# Substitutions in a helical minibinder against a phage head morphogenesis domain-containing protein

Target, a phage head morphogenesis domain-containing protein from *Mycolicibacterium sphagni*: MVYAAVFRREQTREDGALAIAGLINRSNAEGVGLADVFVARQLEELSGQPVPSVGLLPVDDSERLLKAAHTVLDDPDPTSRLERLAGNEPLETAQQAVSEALVRQQRRIERRTGKYVGWVRQMNANACQRCVNWAQDGRVWPANYRMPTHKGCNCVERIVISEKRPKPVRQKGKQNERTD

Starting minibinder, 73 residues: SIKEKIKEERKELKAEIKEAKKELKKAEKEIKKSGDDDDKDEKEAALILKYILFLKIIFEYNKLYILAKLLFS

Folding the sequences together gives this model.
């Protein structure tokens, strides 16, 4: 009886981890699709011309997510750990998909128009001094550079089409902090 | 408006998430109190199902959060 009960619990936890990982993987895939369509619609509005979605394919993260699900079920506070995992994974995936879609779409936009896809930091009225500094007076950033954020930040990347190529960001990410 | 509808739905989902968390933590405590009896297997299976429901609510909230962030700064 004791051994059978232990075996049943191990099987239940494995099935649970598989279900958790599968749900997160599917939610990530939905995020990729939303990001792809959103970027296309924004660029269509800005350019005044049709912009089809790229057709981004979701990445299968099943193995990584299964490991994360096991960590959740083994955690002393599984509910809080699960909330953090489920909250972070689809958001990070959607943000990465926005960046990928922008990069791929800019090639089409550049060829068609001779203009460049980028973004400006859109801040709310209560933006902190760090966010104001990061905005660099409304600088247009390259599509392949992700907006820096901090805890509690409400800023968003506002997609723009620019007449000038946005200045590249150095590989270390902070051009204005270096002396040559 | 669509923006107001999304904000209202997010509030409702956030309240559901808070309630589901309380229920989950209560169920976790009850399983620890049960010790090693046969009912523990049934309670753990029920808890796993509650985690799955919890995930579905979180994913609906995240979808609306992503939409709000992308559509309405």
């Amino acid at each position: 009886m004791v051994y059978a009960a232990v075996f049943r619990r191990e099987q239940t936890r494995e099935d649970g981890a598989l279900a958790i990982a599968g749900l997160i993987n599917r939610s990530n895939a939905e995020g990729v699709g939303l990001a792809d369509v959103f970027v296309a619609r924004q660029l269509e509005e800005l350019s005044g011309q049709p912009v089809p979605s790229v057709g981004l394919l979701p990445v299968d993260d099943s193995e990584r997510l299964l490991k994360a699900a096991h960590t959740v079920l083994d955690d002393p506070d599984p509910t809080s750990r699960l909330e953090r995992l489920a909250g972070n994974e689809p958001l990070e995936t959607a943000q990465q998909a926005v960046s990928e879609a922008l990069v791929r779409q800019q090639r089409r936009i550049e060829r068609r128009t001779g203009k460049y896809v980028g973004w400006v930091r859109q801040m709310n009225a209560n933006a902190c001094q760090r966010c104001v500094n990061w905005a660099q007076d409304g600088r247009v950033w390259p599509a392949n550079y992700r907006m820096p954020t901090h805890k509690g930040c409400n800023c968003v990347e506002r997609i723009v089409i620019s007449e000038k190529r946005p200045k590249p960001v150095r590989q270390k990410g902070k051009q204005n902090e270096r002396t040559d | 408006s669509i923006k107001e509808k999304i904000k209202e739905e997010r509030k409702e989902l956030k309240a559901e998430i808070k309630e589901a968390k309380k229920e989950l933590k209560k169920a976790e405590k009850e399983i620890k109190k049960s010790g090693d009896d046969d009912d523990k297997d049934e309670k753990e299976a029920a808890l796993i199902l509650k985690y799955i429901l919890f995930l579905k609510i979180i994913f609906e909230y995240n979808k609306l959060y992503i939409l709000a962030k992308l559509l309405f700064s």

The site was largely helical. In the starting model, the binder's second helix lay along a hydrophobic surface that included target Leu23, Leu82, Ala86 and Leu91. Its acidic N-terminal end faced target Arg8, Arg9 and Arg13, and its C-terminal end reached target Phe38. The first helix met a polar patch formed by target Asp77, Thr79, Ser80 and Glu83. All structures, and all gains, losses and neutral effects, were computed rather than measured.

## 1. p.Lys21Trp + p.Asp41Glu + p.Glu44Lys

The predicted effect of p.Lys21Trp + p.Asp41Glu + p.Glu44Lys on binding was detrimental, and the starting design was retained. Binder Trp21 replaced a salt bridge to target Glu83 with a hydrogen bond. Binder Glu41 lacked the former bridges to target Arg8 and Arg9, and the charge reversal at position 44 removed the bridge to target Arg13. Although binder Asp38 now paired with target Arg9, charge complementarity probably suffered overall.

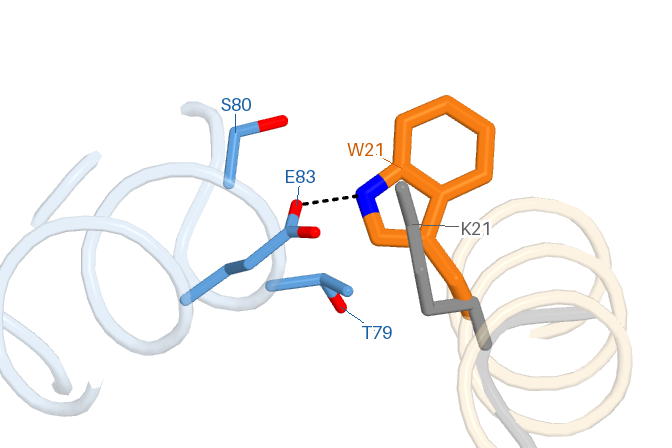
Binder p.Lys21Trp beside target Thr79, Ser80 and Glu83, with the old side chain gray, the new one orange and target residues blue. Each close-up shows one of several predicted models, with close polar atoms joined by dashes; the text counts only contacts that most of the models share.

## 2. p.Tyr51Leu + p.Phe59Tyr + p.Ile66Lys

As a result of p.Tyr51Leu + p.Phe59Tyr + p.Ile66Lys, modelled affinity decreased, and the mutant was set aside. On the second helix, the shorter Leu51 no longer reached target Leu73, and Tyr59 lost target Pro90. Binder Lys66 left target Leu91 and Ala94 for Leu34. An added hydroxyl and charge may have suited this nonpolar surface poorly, but no single cause was isolated.

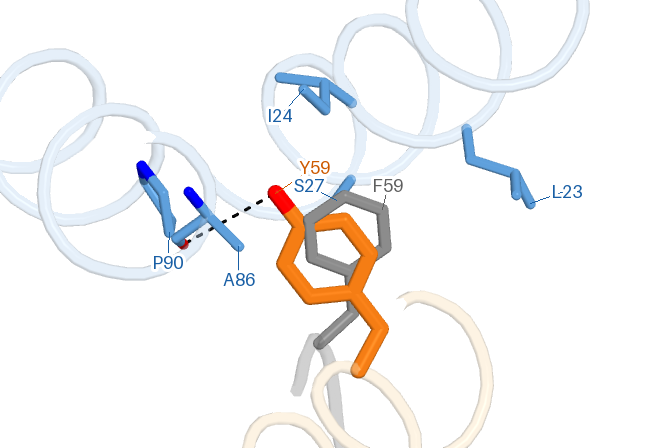
Binder p.Phe59Tyr among target Leu23, Ile24, Ser27, Ala86 and Pro90.

## 3. p.Lys25Pro + p.Ala45Lys + p.Tyr51Phe

When p.Lys25Pro + p.Ala45Lys + p.Tyr51Phe was tried, predicted binding dropped sharply, so the starting design stood. Binder Pro25 gave up a salt bridge to target Asp77 and a hydrogen bond to target Ser80, and may also have distorted the first helix. Binder Phe51 kept the tyrosine's packing partners, while Lys45 met target Thr12, bringing positive charge into an already basic region.

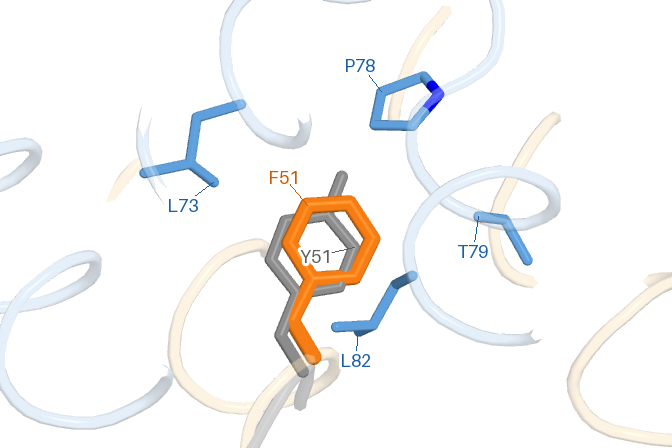
Binder p.Tyr51Phe beside target Leu73, Pro78, Thr79 and Leu82.

## 4. p.Asp38Glu + p.Asp41Ala + p.Glu44Tyr

In the p.Asp38Glu + p.Asp41Ala + p.Glu44Tyr mutant, computed binding was stronger than in the starting design, making it the best design so far. Binder Asp38 had made no lasting contact, whereas the longer Glu38 reached target Ala5 and formed a salt bridge with target Arg8. Binder Ala41 exchanged its salt bridges for packing against target Ala5, and Tyr44 lay across target Arg9, Thr12 and Arg13. The relocated charge pair and added packing apparently outweighed the bridges lost.

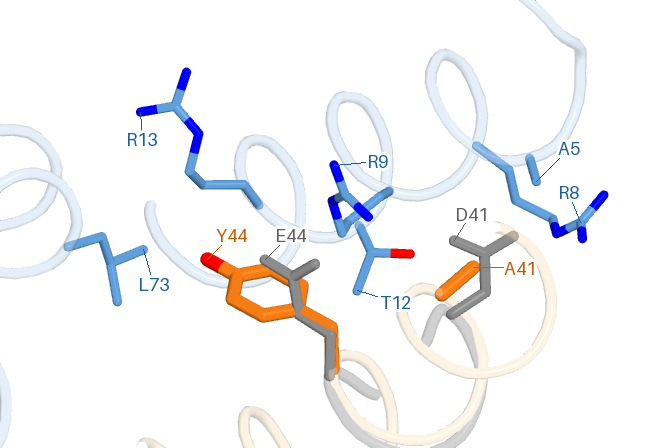
Binder p.Glu44Tyr + p.Asp41Ala with target Ala5, Arg8, Arg9, Thr12 and Arg13.

## 5. p.Glu38Gln + p.Phe54Gly + p.Leu70Val

The modelled effect of p.Glu38Gln + p.Phe54Gly + p.Leu70Val was strongly detrimental, and the mutant was discarded. It could not be placed reliably on the target, so only the former contacts offered clues. Glycine removed the ring that had covered target Thr79 and Glu83 and probably destabilized the second helix. Glutamine could not form a salt bridge with target Arg8, and valine offered less reach toward target Phe38.

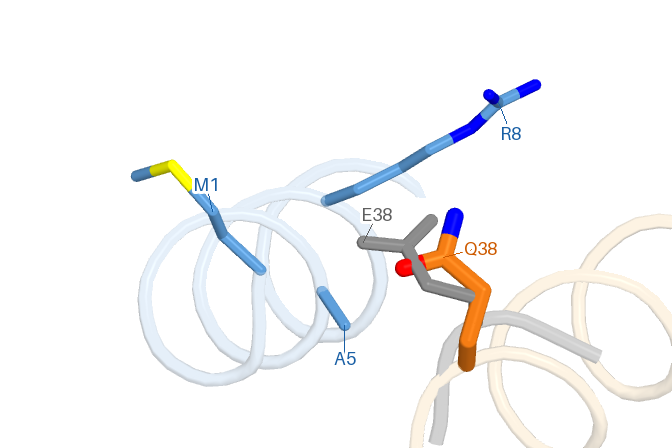
Binder p.Glu38Gln with target Met1, Ala5 and Arg8.

## 6. p.Tyr44Glu + p.Asn62Thr + p.Lys69Asn

With p.Tyr44Glu + p.Asn62Thr + p.Lys69Asn, predicted affinity held roughly level, and the best design so far was unchanged. Binder Glu44 formed salt bridges with target Arg9 and Arg13, suggesting that charge pairing could stand in for aromatic packing. Binder Thr62 traded a hydrogen bond to the backbone of target Ala86 for contact with target Pro90, and Asn69 still touched target Val156.

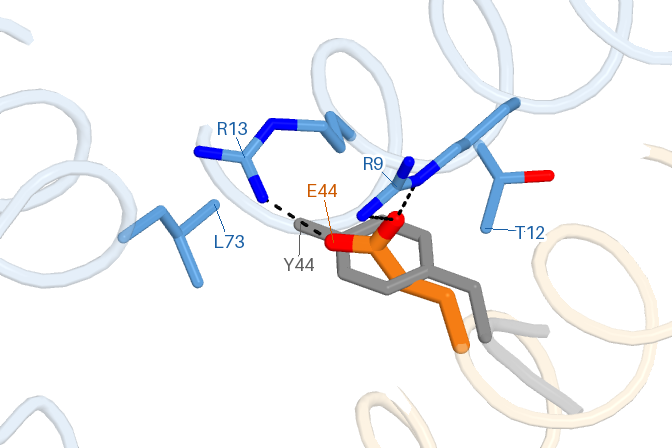
Binder p.Tyr44Glu beside target Arg9, Thr12 and Arg13.

## 7. p.Leu24Arg + p.Tyr51Leu + p.Leu70Glu

On introduction of p.Leu24Arg + p.Tyr51Leu + p.Leu70Glu, binding fell steeply in the model, and the mutant was dropped. No dependable bound arrangement emerged. Charged residues had replaced the leucines resting on target Thr79 and Phe38, and the ring against target Leu73 and Leu82 was gone. Loss of hydrophobic packing along the interface was a plausible cause.

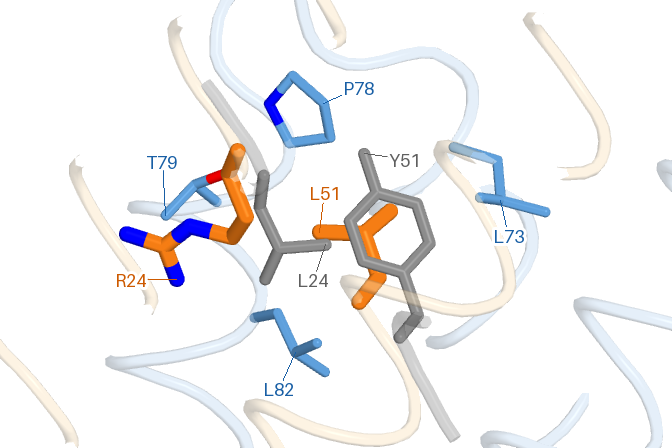
Binder p.Tyr51Leu + p.Leu24Arg with target Leu73, Pro78, Thr79 and Leu82.

## 8. p.Lys25Ala + p.Glu38Arg + p.Leu70Tyr

The p.Lys25Ala + p.Glu38Arg + p.Leu70Tyr mutant was predicted to bind more weakly than the best design so far and was not kept. Binder Ala25 lost target Asp77, Thr79 and Ser80, and binder Glu28 lost its hydrogen bond to the backbone of target Thr79. Binder Arg38 could not pair with target Arg8. Binder Tyr70 gained target Val98, which apparently did not compensate.

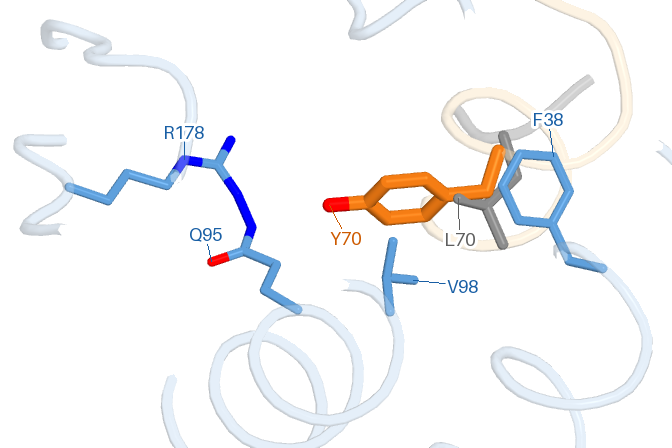
Binder p.Leu70Tyr with target Phe38, Gln95 and Val98.

## 9. p.Glu28Met + p.Ala41Gly + p.Tyr65Gln

The computed effect of p.Glu28Met + p.Ala41Gly + p.Tyr65Gln was severely detrimental, and the mutant was rejected. Its position on the target was uncertain. A methionine side chain could not reproduce the hydrogen bonds from binder Glu28 to target Thr79. Glycine may have loosened the second helix near target Ala5, and glutamine removed the ring that had rested on target Leu91.

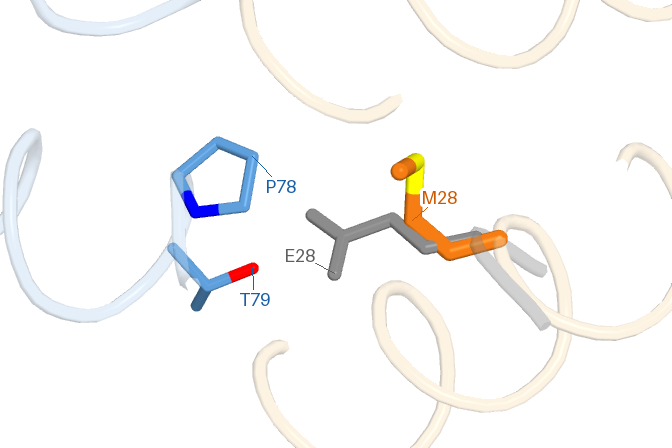
Binder p.Glu28Met with target Pro78 and Thr79.

## 10. p.Lys21Arg + p.Glu28Asp + p.Ile58Val

Following p.Lys21Arg + p.Glu28Asp + p.Ile58Val, expected affinity decreased, and the best design so far stood. Binder Arg21 kept the salt bridge to target Glu83 but lost target Thr79, while Val58 kept target Ala86 but lost Glu83. Binder Asp28 no longer hydrogen-bonded to target Thr79. Because every charge was conserved, side-chain length and shape probably accounted for the decline.

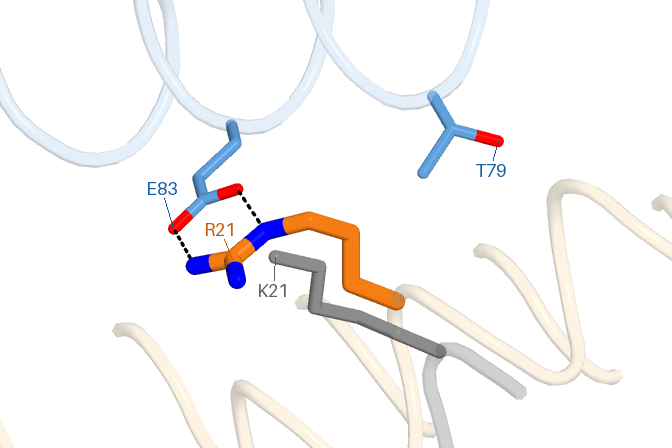
Binder p.Lys21Arg beside target Thr79 and Glu83.

## 11. p.Leu24Arg + p.Glu28Gln + p.Lys69Arg

When p.Leu24Arg + p.Glu28Gln + p.Lys69Arg was tried, modelled binding dropped greatly, and nothing was carried forward. The complex was too uncertain for new contacts to be assigned. Binder Leu24 and Glu28 had both engaged target Thr79, so disruption there was plausible. Arg24 had also appeared in mutant 7, but never alone, and a contribution from Arg69 near target Val156 could not be excluded.

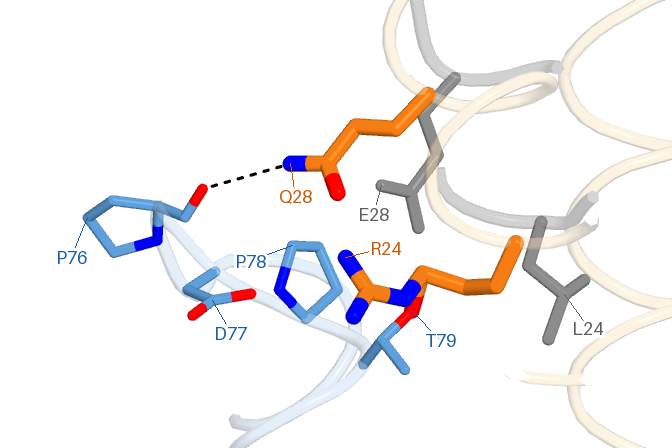
Binder p.Glu28Gln + p.Leu24Arg with target Pro76, Asp77, Pro78 and Thr79.

## 12. p.Glu38Ala + p.Ala45Thr + p.Asn62Phe

In the p.Glu38Ala + p.Ala45Thr + p.Asn62Phe mutant, predicted binding was weaker than in the best design so far, which was retained. Binder Ala38 lost the salt bridge to target Arg8, and Thr45, like alanine, only grazed target Thr12. Binder Phe62 met target Gly87 and Pro90 but gave up the hydrogen bond to target Ala86, while binder Ile66 lost target Leu91. The new packing seemed insufficient to offset these losses.

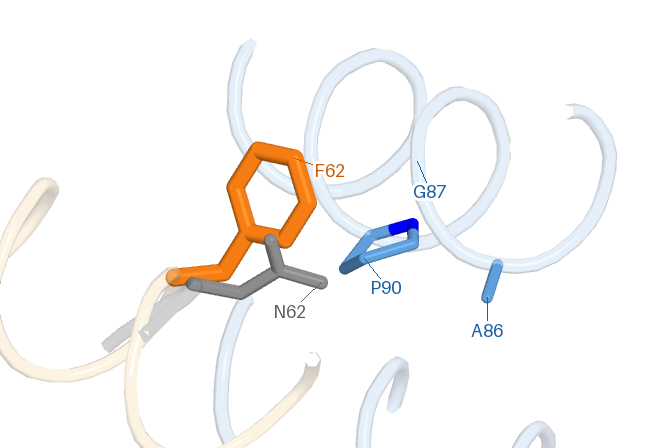
Binder p.Asn62Phe beside target Ala86, Gly87 and Pro90.

## 13. p.Leu49Glu + p.Ile58Val + p.Phe59Leu

The predicted effect of p.Leu49Glu + p.Ile58Val + p.Phe59Leu was favorable, and this mutant became the best design so far. Binder Val58 and Leu59 each lost partners but stayed on target Ala86, while binder Leu55 gained target Ile24, Lys56 gained target Leu23 and Tyr51 regained target Pro78. Smaller side chains may have let the second helix settle differently. Position 49 made no lasting contact before or after, so the contacts did not explain any role for Glu49.

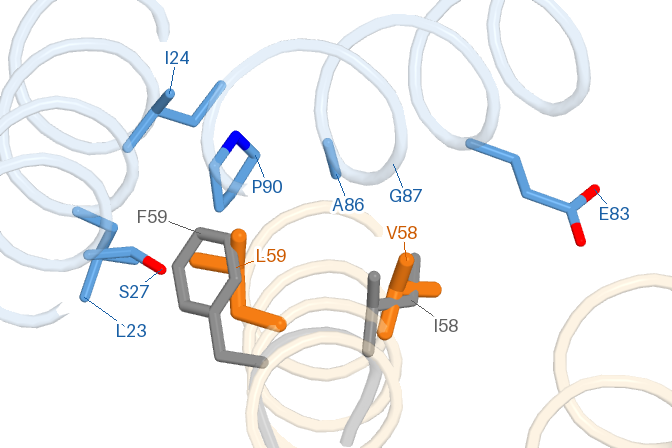
Binder p.Phe59Leu + p.Ile58Val among target Leu23, Ile24, Ser27, Glu83, Ala86 and Pro90.

## 14. p.Lys40Gly + p.Lys69Asn + p.Leu70Met

After p.Lys40Gly + p.Lys69Asn + p.Leu70Met, computed affinity was about the same, and the mutant was not adopted. Binder Gly40 removed a positive charge beside target Arg9, perhaps at some cost in helix stability. Binder Asn69 kept target Val156, and Met70 covered target Phe38 and Ala35, apparently serving much as leucine had.

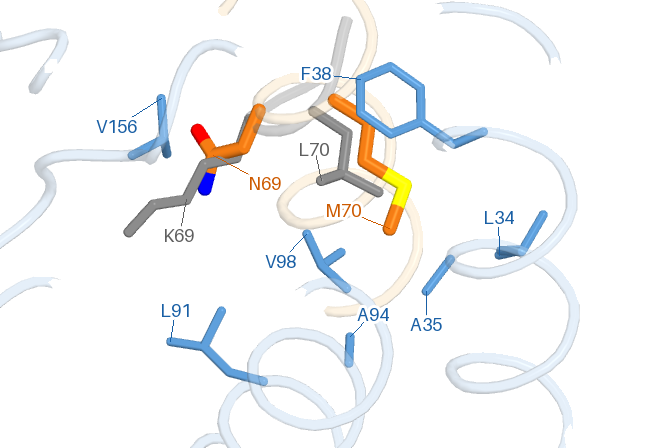
Binder p.Leu70Met + p.Lys69Asn with target Ala35, Phe38, Val156 and neighboring residues.

## 15. p.Lys25Arg + p.Phe54Met + p.Asn62Thr

With p.Lys25Arg + p.Phe54Met + p.Asn62Thr in place, binding held steady in the model, leaving the best design so far unchanged. Binder Arg25 preserved the salt bridge to target Asp77 and hydrogen-bonded to target Ser80. Binder Met54 matched the ring's contacts with target Thr79, Leu82 and Glu83, and Thr62 this time kept the hydrogen bond to target Ala86. Each replacement seemed to fill its predecessor's role.

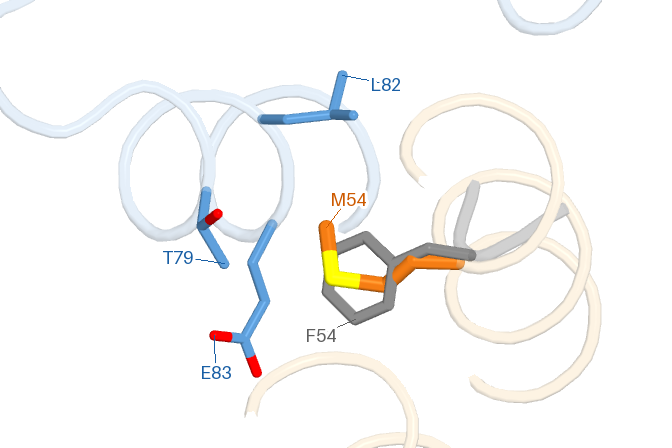
Binder p.Phe54Met beside target Thr79, Leu82 and Glu83.

## 16. p.Leu24Asp + p.Lys40Glu + p.Tyr51Trp

The p.Leu24Asp + p.Lys40Glu + p.Tyr51Trp mutant was predicted to bind about as strongly as the best design so far and did not replace it. Binder Asp24 still touched target Thr79, and Trp51 kept the aromatic packing while adding a hydrogen bond to that threonine. Binder Glu40 turned a like-charge encounter with target Arg9 into a salt bridge. The contacts did not explain why these additions brought no gain.

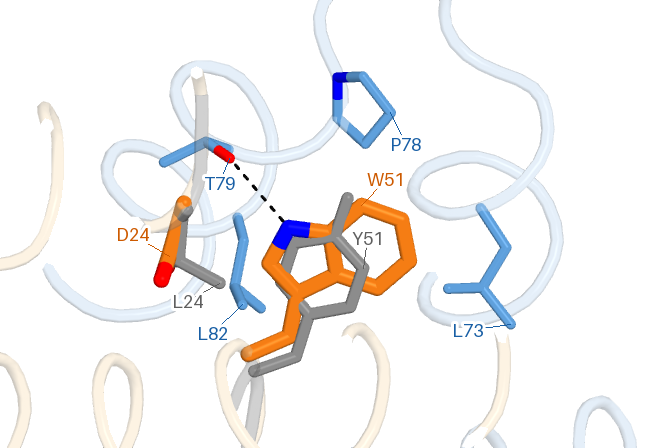
Binder p.Tyr51Trp + p.Leu24Asp with target Leu73, Pro78, Thr79 and Leu82.

## 17. p.Leu24Glu + p.Ala45Tyr + p.Ser73Asn

The modelled effect of p.Leu24Glu + p.Ala45Tyr + p.Ser73Asn was neutral, and the mutant was not carried forward. Binder Glu24 hydrogen-bonded to target Thr79 and Tyr45 leaned on target Thr12, but binder Tyr51 lost target Leu82, possibly cancelling these gains. The terminal Asn73 kept the hydrogen bond to target Gln122, which was made through the binder's backbone.

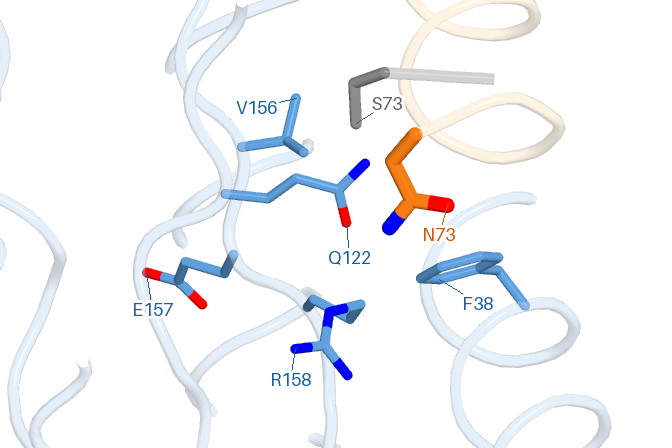
Binder p.Ser73Asn with target Phe38, Gln122 and Val156.

## Requirements of the site

The best design overall was mutant 13, which carried p.Asp38Glu + p.Asp41Ala + p.Glu44Tyr + p.Leu49Glu + p.Ile58Val + p.Phe59Leu. It was predicted to bind better than the starting design, with a confidently modelled interface.

Final sequence: SIKEKIKEERKELKAEIKEAKKELKKAEKEIKKSGDDEDKAEKYAALIEKYILFLKIVLEYNKLYILAKLLFS

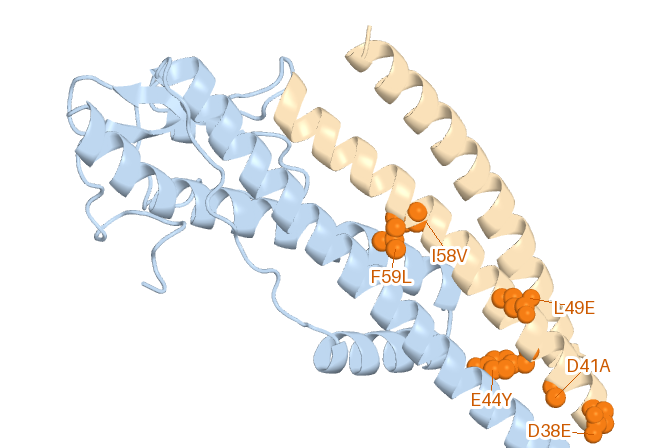
The final complex, with the target pale blue, the binder pale orange and side chains that differ from the start as orange spheres.

Because substitutions always came in groups, preferences at single positions remained inferences. At the center of the interface, the predictions favored a hydrophobic face on the binder's second helix. It comprised tyrosine or tryptophan at 51, phenylalanine or methionine at 54, and the compact pair Val58 and Leu59 over target Ala86, supported by Ile48, Ile52 and Leu55. Farther along, they favored a small polar residue at 62, retention of Tyr65 and Ile66 against target Leu91, and leucine or methionine at 70 against target Phe38.

At the polar edges, the predictions favored binder Lys21 opposite target Glu83, lysine or arginine at 25 opposite target Asp77, and Glu28 for hydrogen bonding to target Thr79. The target's arginine cluster was best met by binder Glu38 with Ala41, and either tyrosine or glutamate at 44. Binder positions 40, 69 and 73 tolerated some change, and position 24 accepted acidic residues as well as leucine.

The predictions argued against arginine at 24, proline at 25, glycine at 54, leucine at 51, any tested replacement of Glu28 or Glu38, positive charge introduced opposite the target's arginines, and charged residues at 66 or 70.